# Designing a minibinder against RnfH

The target is the protein RnfH.

Target sequence: MSAHLTVQVCYALPGEQTLIQLQLPPGVTLRQAIDASGVLTRHPEIDLTKHKTGVYGKLKPLDAVLADHDRVEIYRPLIVDPKLARQRRVEKSRQEGSVEGRKWLPKDSR

Starting binder sequence: HIQILSLKETKEIIKEAEEKHPEILEEELKKMYQVHFGEASEEELNEFLKEFKNFSEEEKMEFYEQIAFRVKDRIKALQ

A model of the two together, with the target as the first chain:
């Protein structure tokens, strides 16, 4: 009883975020907690070679050892890339200005 | 034991954080940014927060759904 940790495993889907609480022995890794939670069976789309994992918003390898009250998080890949989205907006604005004829563009002005 | 947050519950958690605890929301968003895009300078993180305001609701929800439990817990801990 006193030798076991309380750990949690969390995984988010659009419209559904799952948190599973477990009692596991000391020395348990992220991978072992994920396996013991049954989350991979519940969500067969999870691929631990593609989905990053961590604890409380910090990336951790699957072989990292958990502490009492740790929450393992399995991160769903984002569709949005803020750097790319900003870059696309800047490029679109520049092209629209050029194409819309606000200024003539030197075709081969020398 | 399994706990599930619905879309409605997630929106309620985020709304409370936006209104009462915006610093918690910003901190958790910065963490999720670095999880997905790598460790970043404070300048890059602040630029992300500015761009985040221009995200669609669906785009914002991709982040909110992955931080909701942490935001909920941190707000509860302040009580």
């Amino acid at each position: 009883m006193s030798a076991h940790l309380t750990v949690q495993v969390c995984y988010a889907l659009p419209g559904e975020q799952t948190l599973i609480q477990l009692q596991l022995p000391p020395g348990v890794t992220l991978r072992q907690a994920i396996d013991a939670s049954g989350v991979l069976t519940r969500h067969p789309e999870i691929d631990l070679t593609k989905h990053k994992t961590g604890v409380y918003g910090k990336l951790k390898p699957l072989d990292a050892v958990l502490a009492d009250h740790d929450r393992v998080e399995i991160y769903r890949p984002l569709i949005v890339d803020p750097k790319l989205a900003r870059q696309r907006r800047v490029e679109k604005s520049r092209q629209e200005g050029s194409v819309e004829g606000r200024k003539w563009l030197p075709k081969d002005s020398r | 034991h399994i706990q599930i947050l619905s879309l409605k519950e997630t929106k309620e958690i985020i709304k409370e954080a936006e209104e009462k605890h915006p610093e918690i929301l910003e901190e958790e968003l910065k963490k999720m940014y670095q999880v997905h895009f790598g460790e970043a300078s404070e300048e890059e993180l602040n630029e992300f927060l500015k761009e985040f305001k221009n995200f669609s609701e669906e785009e914002k929800m991709e982040f909110y759904e992955q931080i909701a439990f942490r935001v909920k817990d941190r707000i509860k801990a302040l009580q």

Every structure and every effect on binding described here is a computational prediction, not a measurement.

## The paired strand and the helical contacts

The first variant is H1S+K31L. Binder His1 makes a backbone hydrogen bond with target Gln21, and binder Lys31 rests against target Gly57. Predicted binding is about the same, so the starting design stays. Ser1 keeps the hydrogen bond, which needs no particular side chain, while Leu31 only grazes target Tyr56 and Gly57.

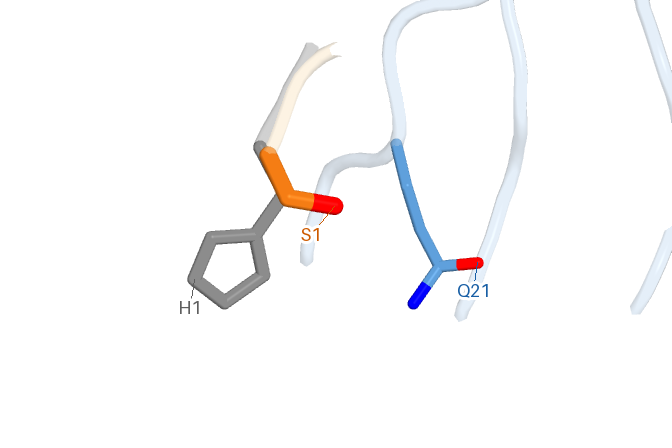
H1S beside target Gln21, with the old side chain in gray, the new one in orange and the target in blue. Each close-up shows one of several predicted models, with close polar atoms joined by dashes; only those that persist from model to model count as bonds in the text.

Q3N+E51K changes binder Gln3, which pairs with and lies against target Leu19, and binder Glu51, which touches target Arg86 and forms a salt bridge with Arg89. The variant is expected to bind about as well and is not kept. Asn3 retains only the backbone pairing, Lys51 finds no lasting partner, and salt bridges from binder Glu44 and Glu47 to target Lys83 and Arg86 also disappear. These charge pairs seem to contribute little.

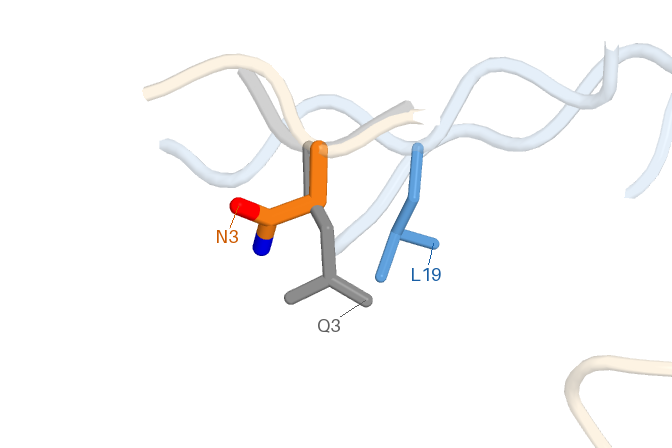
Q3N next to target Leu19.

In Q66M+F69L, binder Gln66 starts out against target Arg76, hydrogen bonded to its backbone, and binder Phe69 covers target Cys10, Gln17 and Leu19. No real change in binding is predicted, and the starting design stands. Met66 touches target Arg76 and Leu78 without the hydrogen bond, while Leu69 meets target Cys10 and Arg71. The mutations could both be neutral, or they could offset each other.

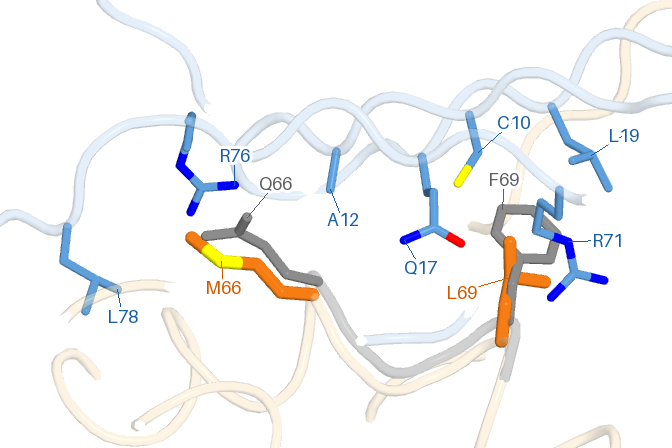
Q66M+F69L among target Cys10, Gln17, Leu19, Arg71, Arg76 and Leu78.

F48S+E51W alters the binder's third helix, where Phe48 contacts target Pro82 and Glu51 meets target Arg86 and Arg89. This is expected to be neither a stronger nor a weaker binder, and it is set aside. Trp51 lies against both arginines, but Ser48 loses steady contact and the salt bridges of binder Glu44 and Glu47 vanish. The new packing may simply balance the losses.

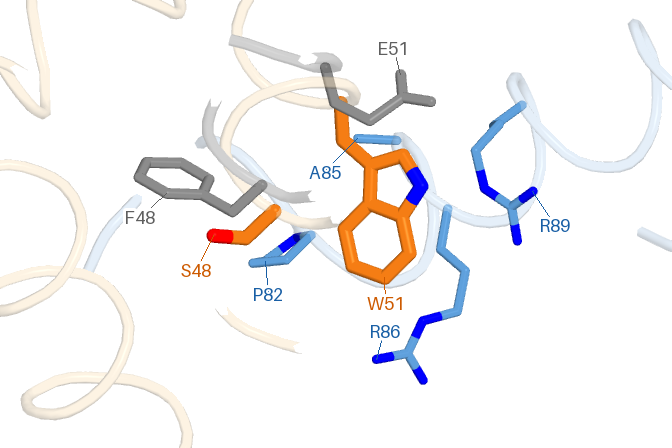
F48S+E51W with target Pro82, Ala85, Arg86 and Arg89.

## Target residues 10 to 19 and the Tyr75 patch

E65M replaces a binder glutamate that touches target Pro14 and Gln17, hydrogen bonds to the Gly15 backbone and forms a salt bridge with Arg76. Expected binding is essentially unchanged, so the mutation is not adopted here. Met65 lies along target residues 14 to 17 and makes a backbone hydrogen bond to Gln17, while binder Leu5 stops packing against that glutamine. Nonpolar contact appears to compensate for the lost polar interactions.

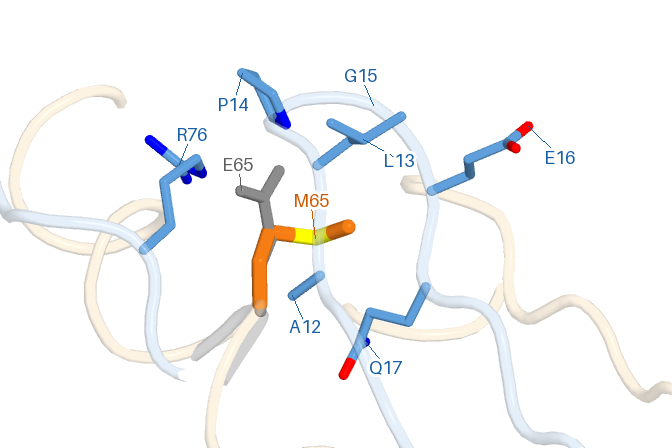
E65M beside target Ala12 through Gln17 and Arg76.

L5I+F69L combines a change at binder Leu5, which pairs with and touches target Gln17, with one at binder Phe69, over target Cys10, Gln17 and Leu19. The result is expected to be a stronger binder and becomes the best design so far. Ile5 keeps both interactions with target Gln17, and Leu69 retains the phenylalanine's partners while adding target Arg71. Leucine may fit this surface better, though this variant cannot divide the credit between the mutations.

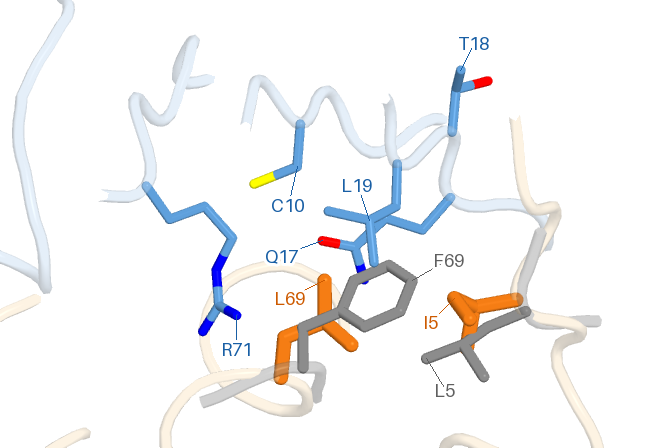
L5I+F69L against target Cys10, Gln17, Thr18, Leu19 and Arg71.

V35P falls in the binder's second helix, where Val35 contacts target Leu59 and Tyr75 and makes a backbone hydrogen bond to Lys52. A weaker binder is expected, so valine stays. Pro35 keeps these contacts, but its neighbors shift: binder Lys31 leaves target Gly57, and binder Met32 moves from target Tyr75 to Leu78. Proline lacks the amide hydrogen that helices use for bonding and probably distorts this segment.

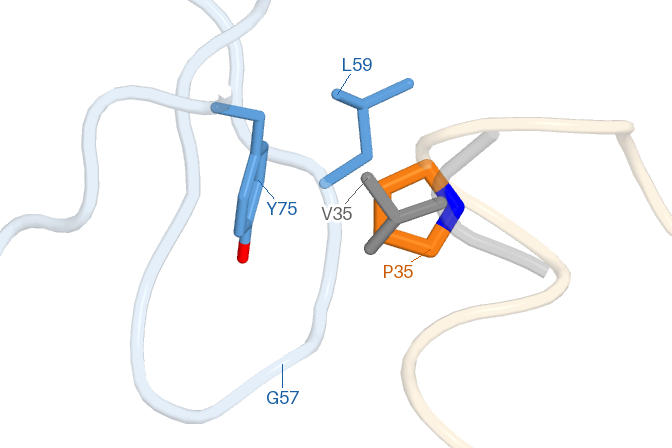
V35P near target Gly57, Leu59 and Tyr75.

E65M is next applied to the design carrying L5I+F69L. Here binder Glu65 touches target Pro14, hydrogen bonds with Gly15 and Gln17, and pairs with the charge of Arg76. This time the variant is expected to be a stronger binder, and it is carried forward. Met65 rests on target Pro14 and Glu16 and keeps the backbone bond to Gln17. A flexible nonpolar chain seems to suit this loop, with a benefit that depends on the residues at binder positions 5 and 69.

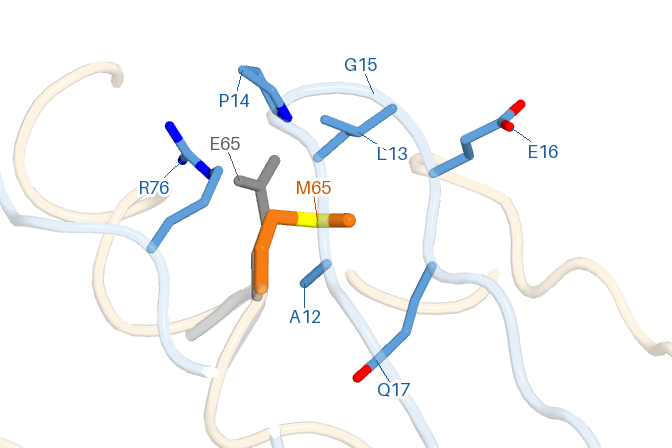
E65M with target Pro14, Gly15, Glu16, Gln17 and Arg76.

V35P+E44D changes binder Val35, still against target Lys52, Leu59 and Tyr75, and binder Glu44, which only brushes target Lys83. The pair is expected to give a much weaker binder and is dropped. Pro35 holds only target Tyr75, Asp44 has no stable contact, and binder positions 35 and 36 both lose their backbone bonds to target Lys52. Distortion by proline is again plausible, although Asp44 may share the blame.

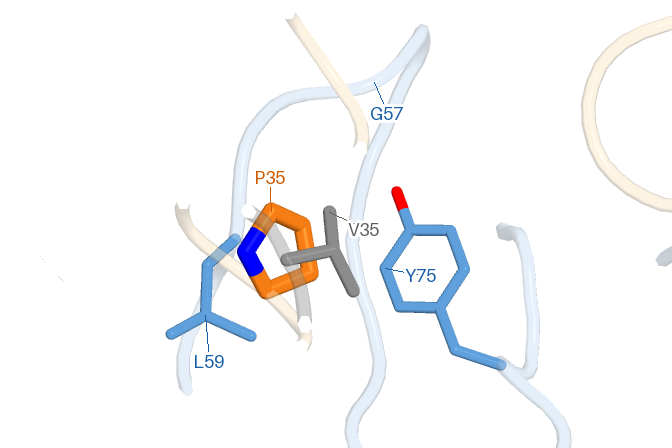
V35P, from V35P+E44D, with target Gly57, Leu59 and Tyr75.

M65F puts an aromatic ring where binder Met65 lies on target Pro14 and Glu16. The prediction is for a weaker binder, and methionine is retained. Phe65 touches target Pro14 and Gly15 but not Glu16, and binder Ile5 shifts from target Leu19 to Gln17. A rigid ring probably follows the loop less well, so nonpolar character alone seems insufficient.

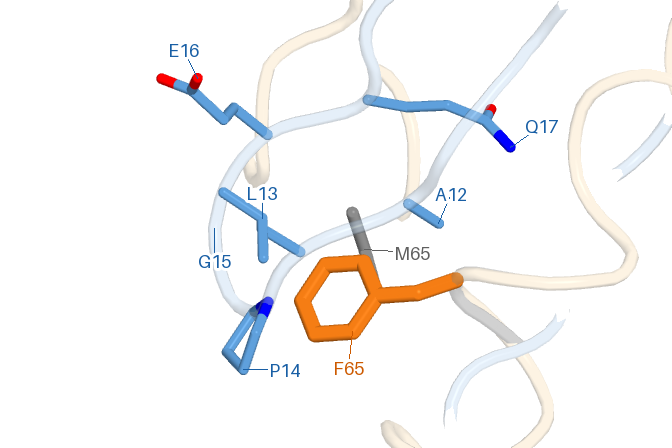
M65F along target Ala12 through Gln17.

L69F restores the starting residue in place of binder Leu69, which contacts target Cys10, Gln17, Leu19 and Arg71. This variant is expected to be a much weaker binder than the best design so far, so leucine stays. Phe69 misses target Arg71, and binder Ile5 loses its contact with target Leu19. This single mutation shows that Leu69 matters in the present design, perhaps because the larger ring prevents the binder's strand and helix from settling together around target Leu19.

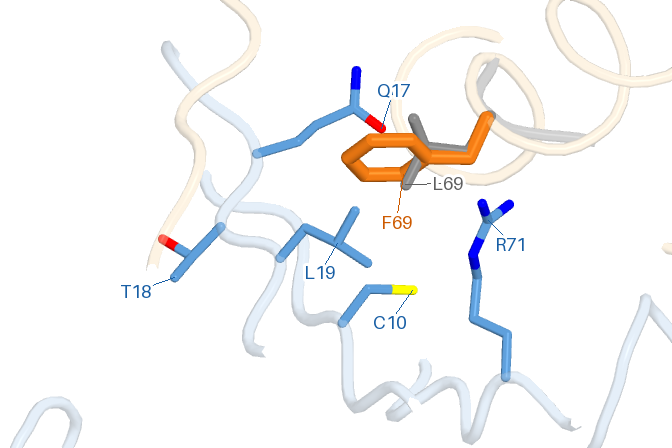
L69F facing target Cys10, Gln17, Thr18, Leu19 and Arg71.

## Around target Tyr75, Arg76 and the Gly15 loop

I2E+Q66Y replaces binder Ile2, which sits against target Ile20, and binder Gln66, which touches target Arg76 and bonds to its backbone. A much weaker binder is expected, and neither mutation is kept. Glu2 touches target Thr18 and Ile20 and gains a salt bridge with Arg42, while Tyr66 keeps the hydrogen bond and adds target Ala12 and Tyr75. Elsewhere, binder Ile5 and Glu51 lose their packing against target Leu19 and Arg89. The contacts do not readily explain so large a drop.

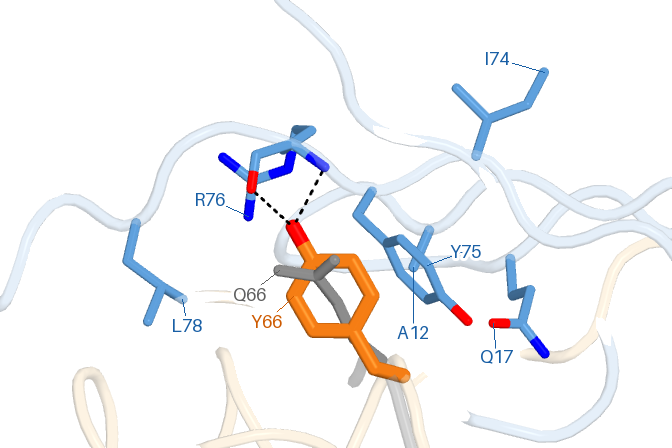
Q66Y among target Ala12, Gln17, Ile74, Tyr75, Arg76 and Leu78.

L7K+M32Q involves binder Leu7, which touches target Gly15 and shares a backbone hydrogen bond with it, and binder Met32, which leans on target Tyr75. The variant is expected to be a stronger binder, and both mutations join the best design so far. Lys7 and Gln32 make the same contacts as their predecessors, so the contacts leave the gain unexplained, and neither mutation can be credited alone.

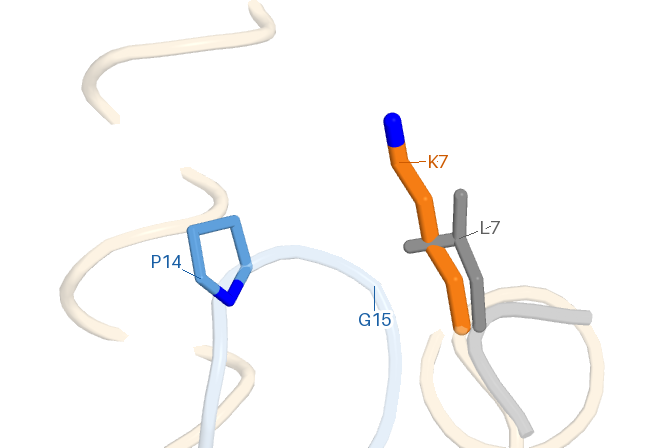
L7K beside target Pro14 and Gly15.

Q32Y enlarges binder Gln32, which rests against target Tyr75. It is expected to make a weaker binder, so glutamine remains. Tyr32 reaches both Tyr75 and Leu78 of the target, but binder Gln66 loses its hydrogen bond and packing with target Arg76. The ring may gain its extra contact at the expense of a more useful one nearby.

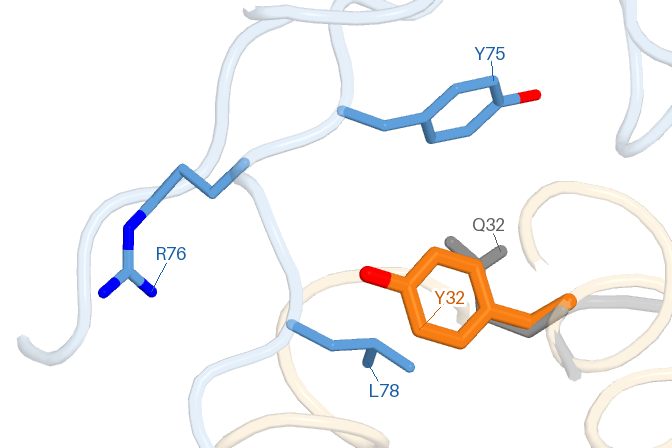
Q32Y with target Tyr75, Arg76 and Leu78.

F37Y+M65E changes binder Phe37, against target Leu78 and Pro82, and binder Met65, against target Pro14 and Glu16. This combination is expected to be a weaker binder and is not kept. Tyr37 leaves target Pro82 for Lys83 and a hydrogen bond with Asp81. Glu65 regains its salt bridge with target Arg76 but no longer touches Glu16. Losing methionine is a likely cause, given its earlier benefit, but the effect of Tyr37 is not isolated.

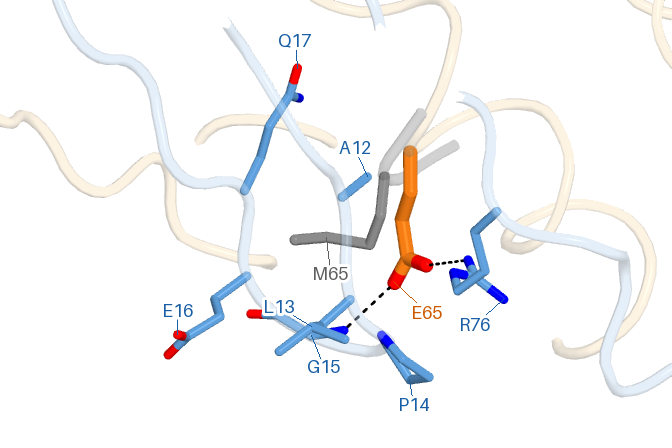
M65E near target Ala12 through Gln17 and Arg76.

Q32K places a positive charge where binder Gln32 meets target Tyr75. The expectation is a much weaker binder, and the best design so far is unchanged. Lys32 only skims target Tyr75, Arg76 and Leu78, and binder Gln66 no longer packs against that arginine. Repulsion from target Arg76 may contribute, and, as with tyrosine here, the loss coincides with a disturbance at binder Gln66.

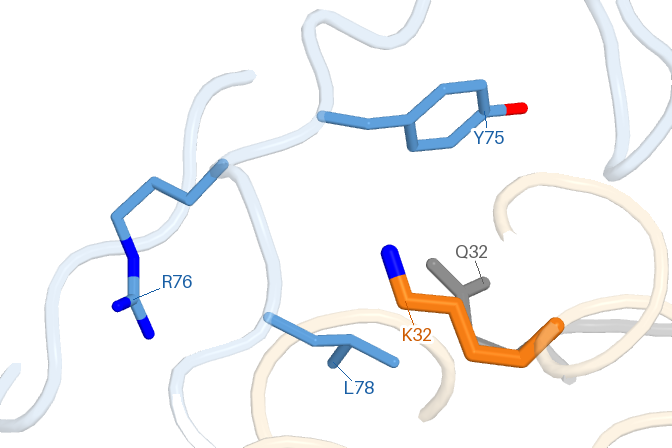
Q32K with target Tyr75, Arg76 and Leu78.

## The interface as a whole

The best design overall carries L5I+L7K+M32Q+E65M+F69L. It is expected to be a much stronger binder than the starting design, and its interface is predicted with confidence.

Final binder sequence: HIQIISKKETKEIIKEAEEKHPEILEEELKKQYQVHFGEASEEELNEFLKEFKNFSEEEKMEFYMQIALRVKDRIKALQ

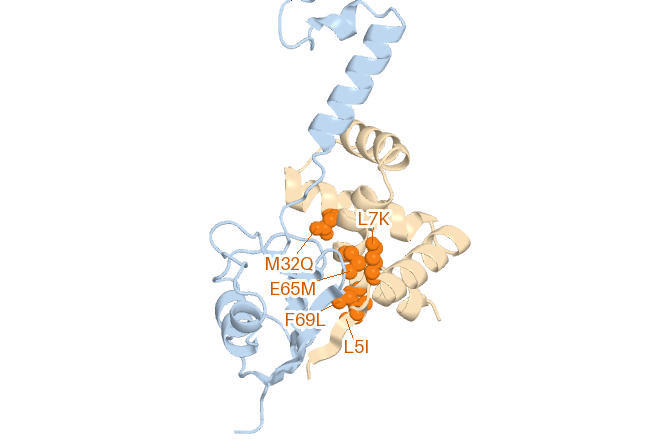
The final complex, with the target in pale blue, the binder in pale orange and the side chains that differ from the start as orange spheres.

The predictions favor a binder whose backbone at positions 1, 3, 5 and 7 pairs with target Gln21, Leu19, Gln17 and Gly15, with medium-sized nonpolar side chains alongside. The best-supported choices, in the presence of binder Ile5, are leucine at 69, over target Cys10, Leu19 and Arg71, and methionine at 65, along target Pro14 and Glu16.

Near target Tyr75 and Arg76, they favor neutral glutamine at binder position 32, which arrived together with Lys7, valine at 35, and an undisturbed Gln66. Binder Phe37 and Phe63 cover target Leu78, and binder Arg70 and Asp73 form salt bridges with target Glu73 and Arg71, though none of these positions is tested alone. The salt bridges of the binder's third helix appear dispensable.

The predictions argue against phenylalanine at binder positions 65 and 69, proline at 35, tyrosine or lysine at 32, and the combination I2E+Q66Y. On this target, a side chain that preserves its neighbors' contacts generally looks preferable to a bulkier one that adds contacts of its own.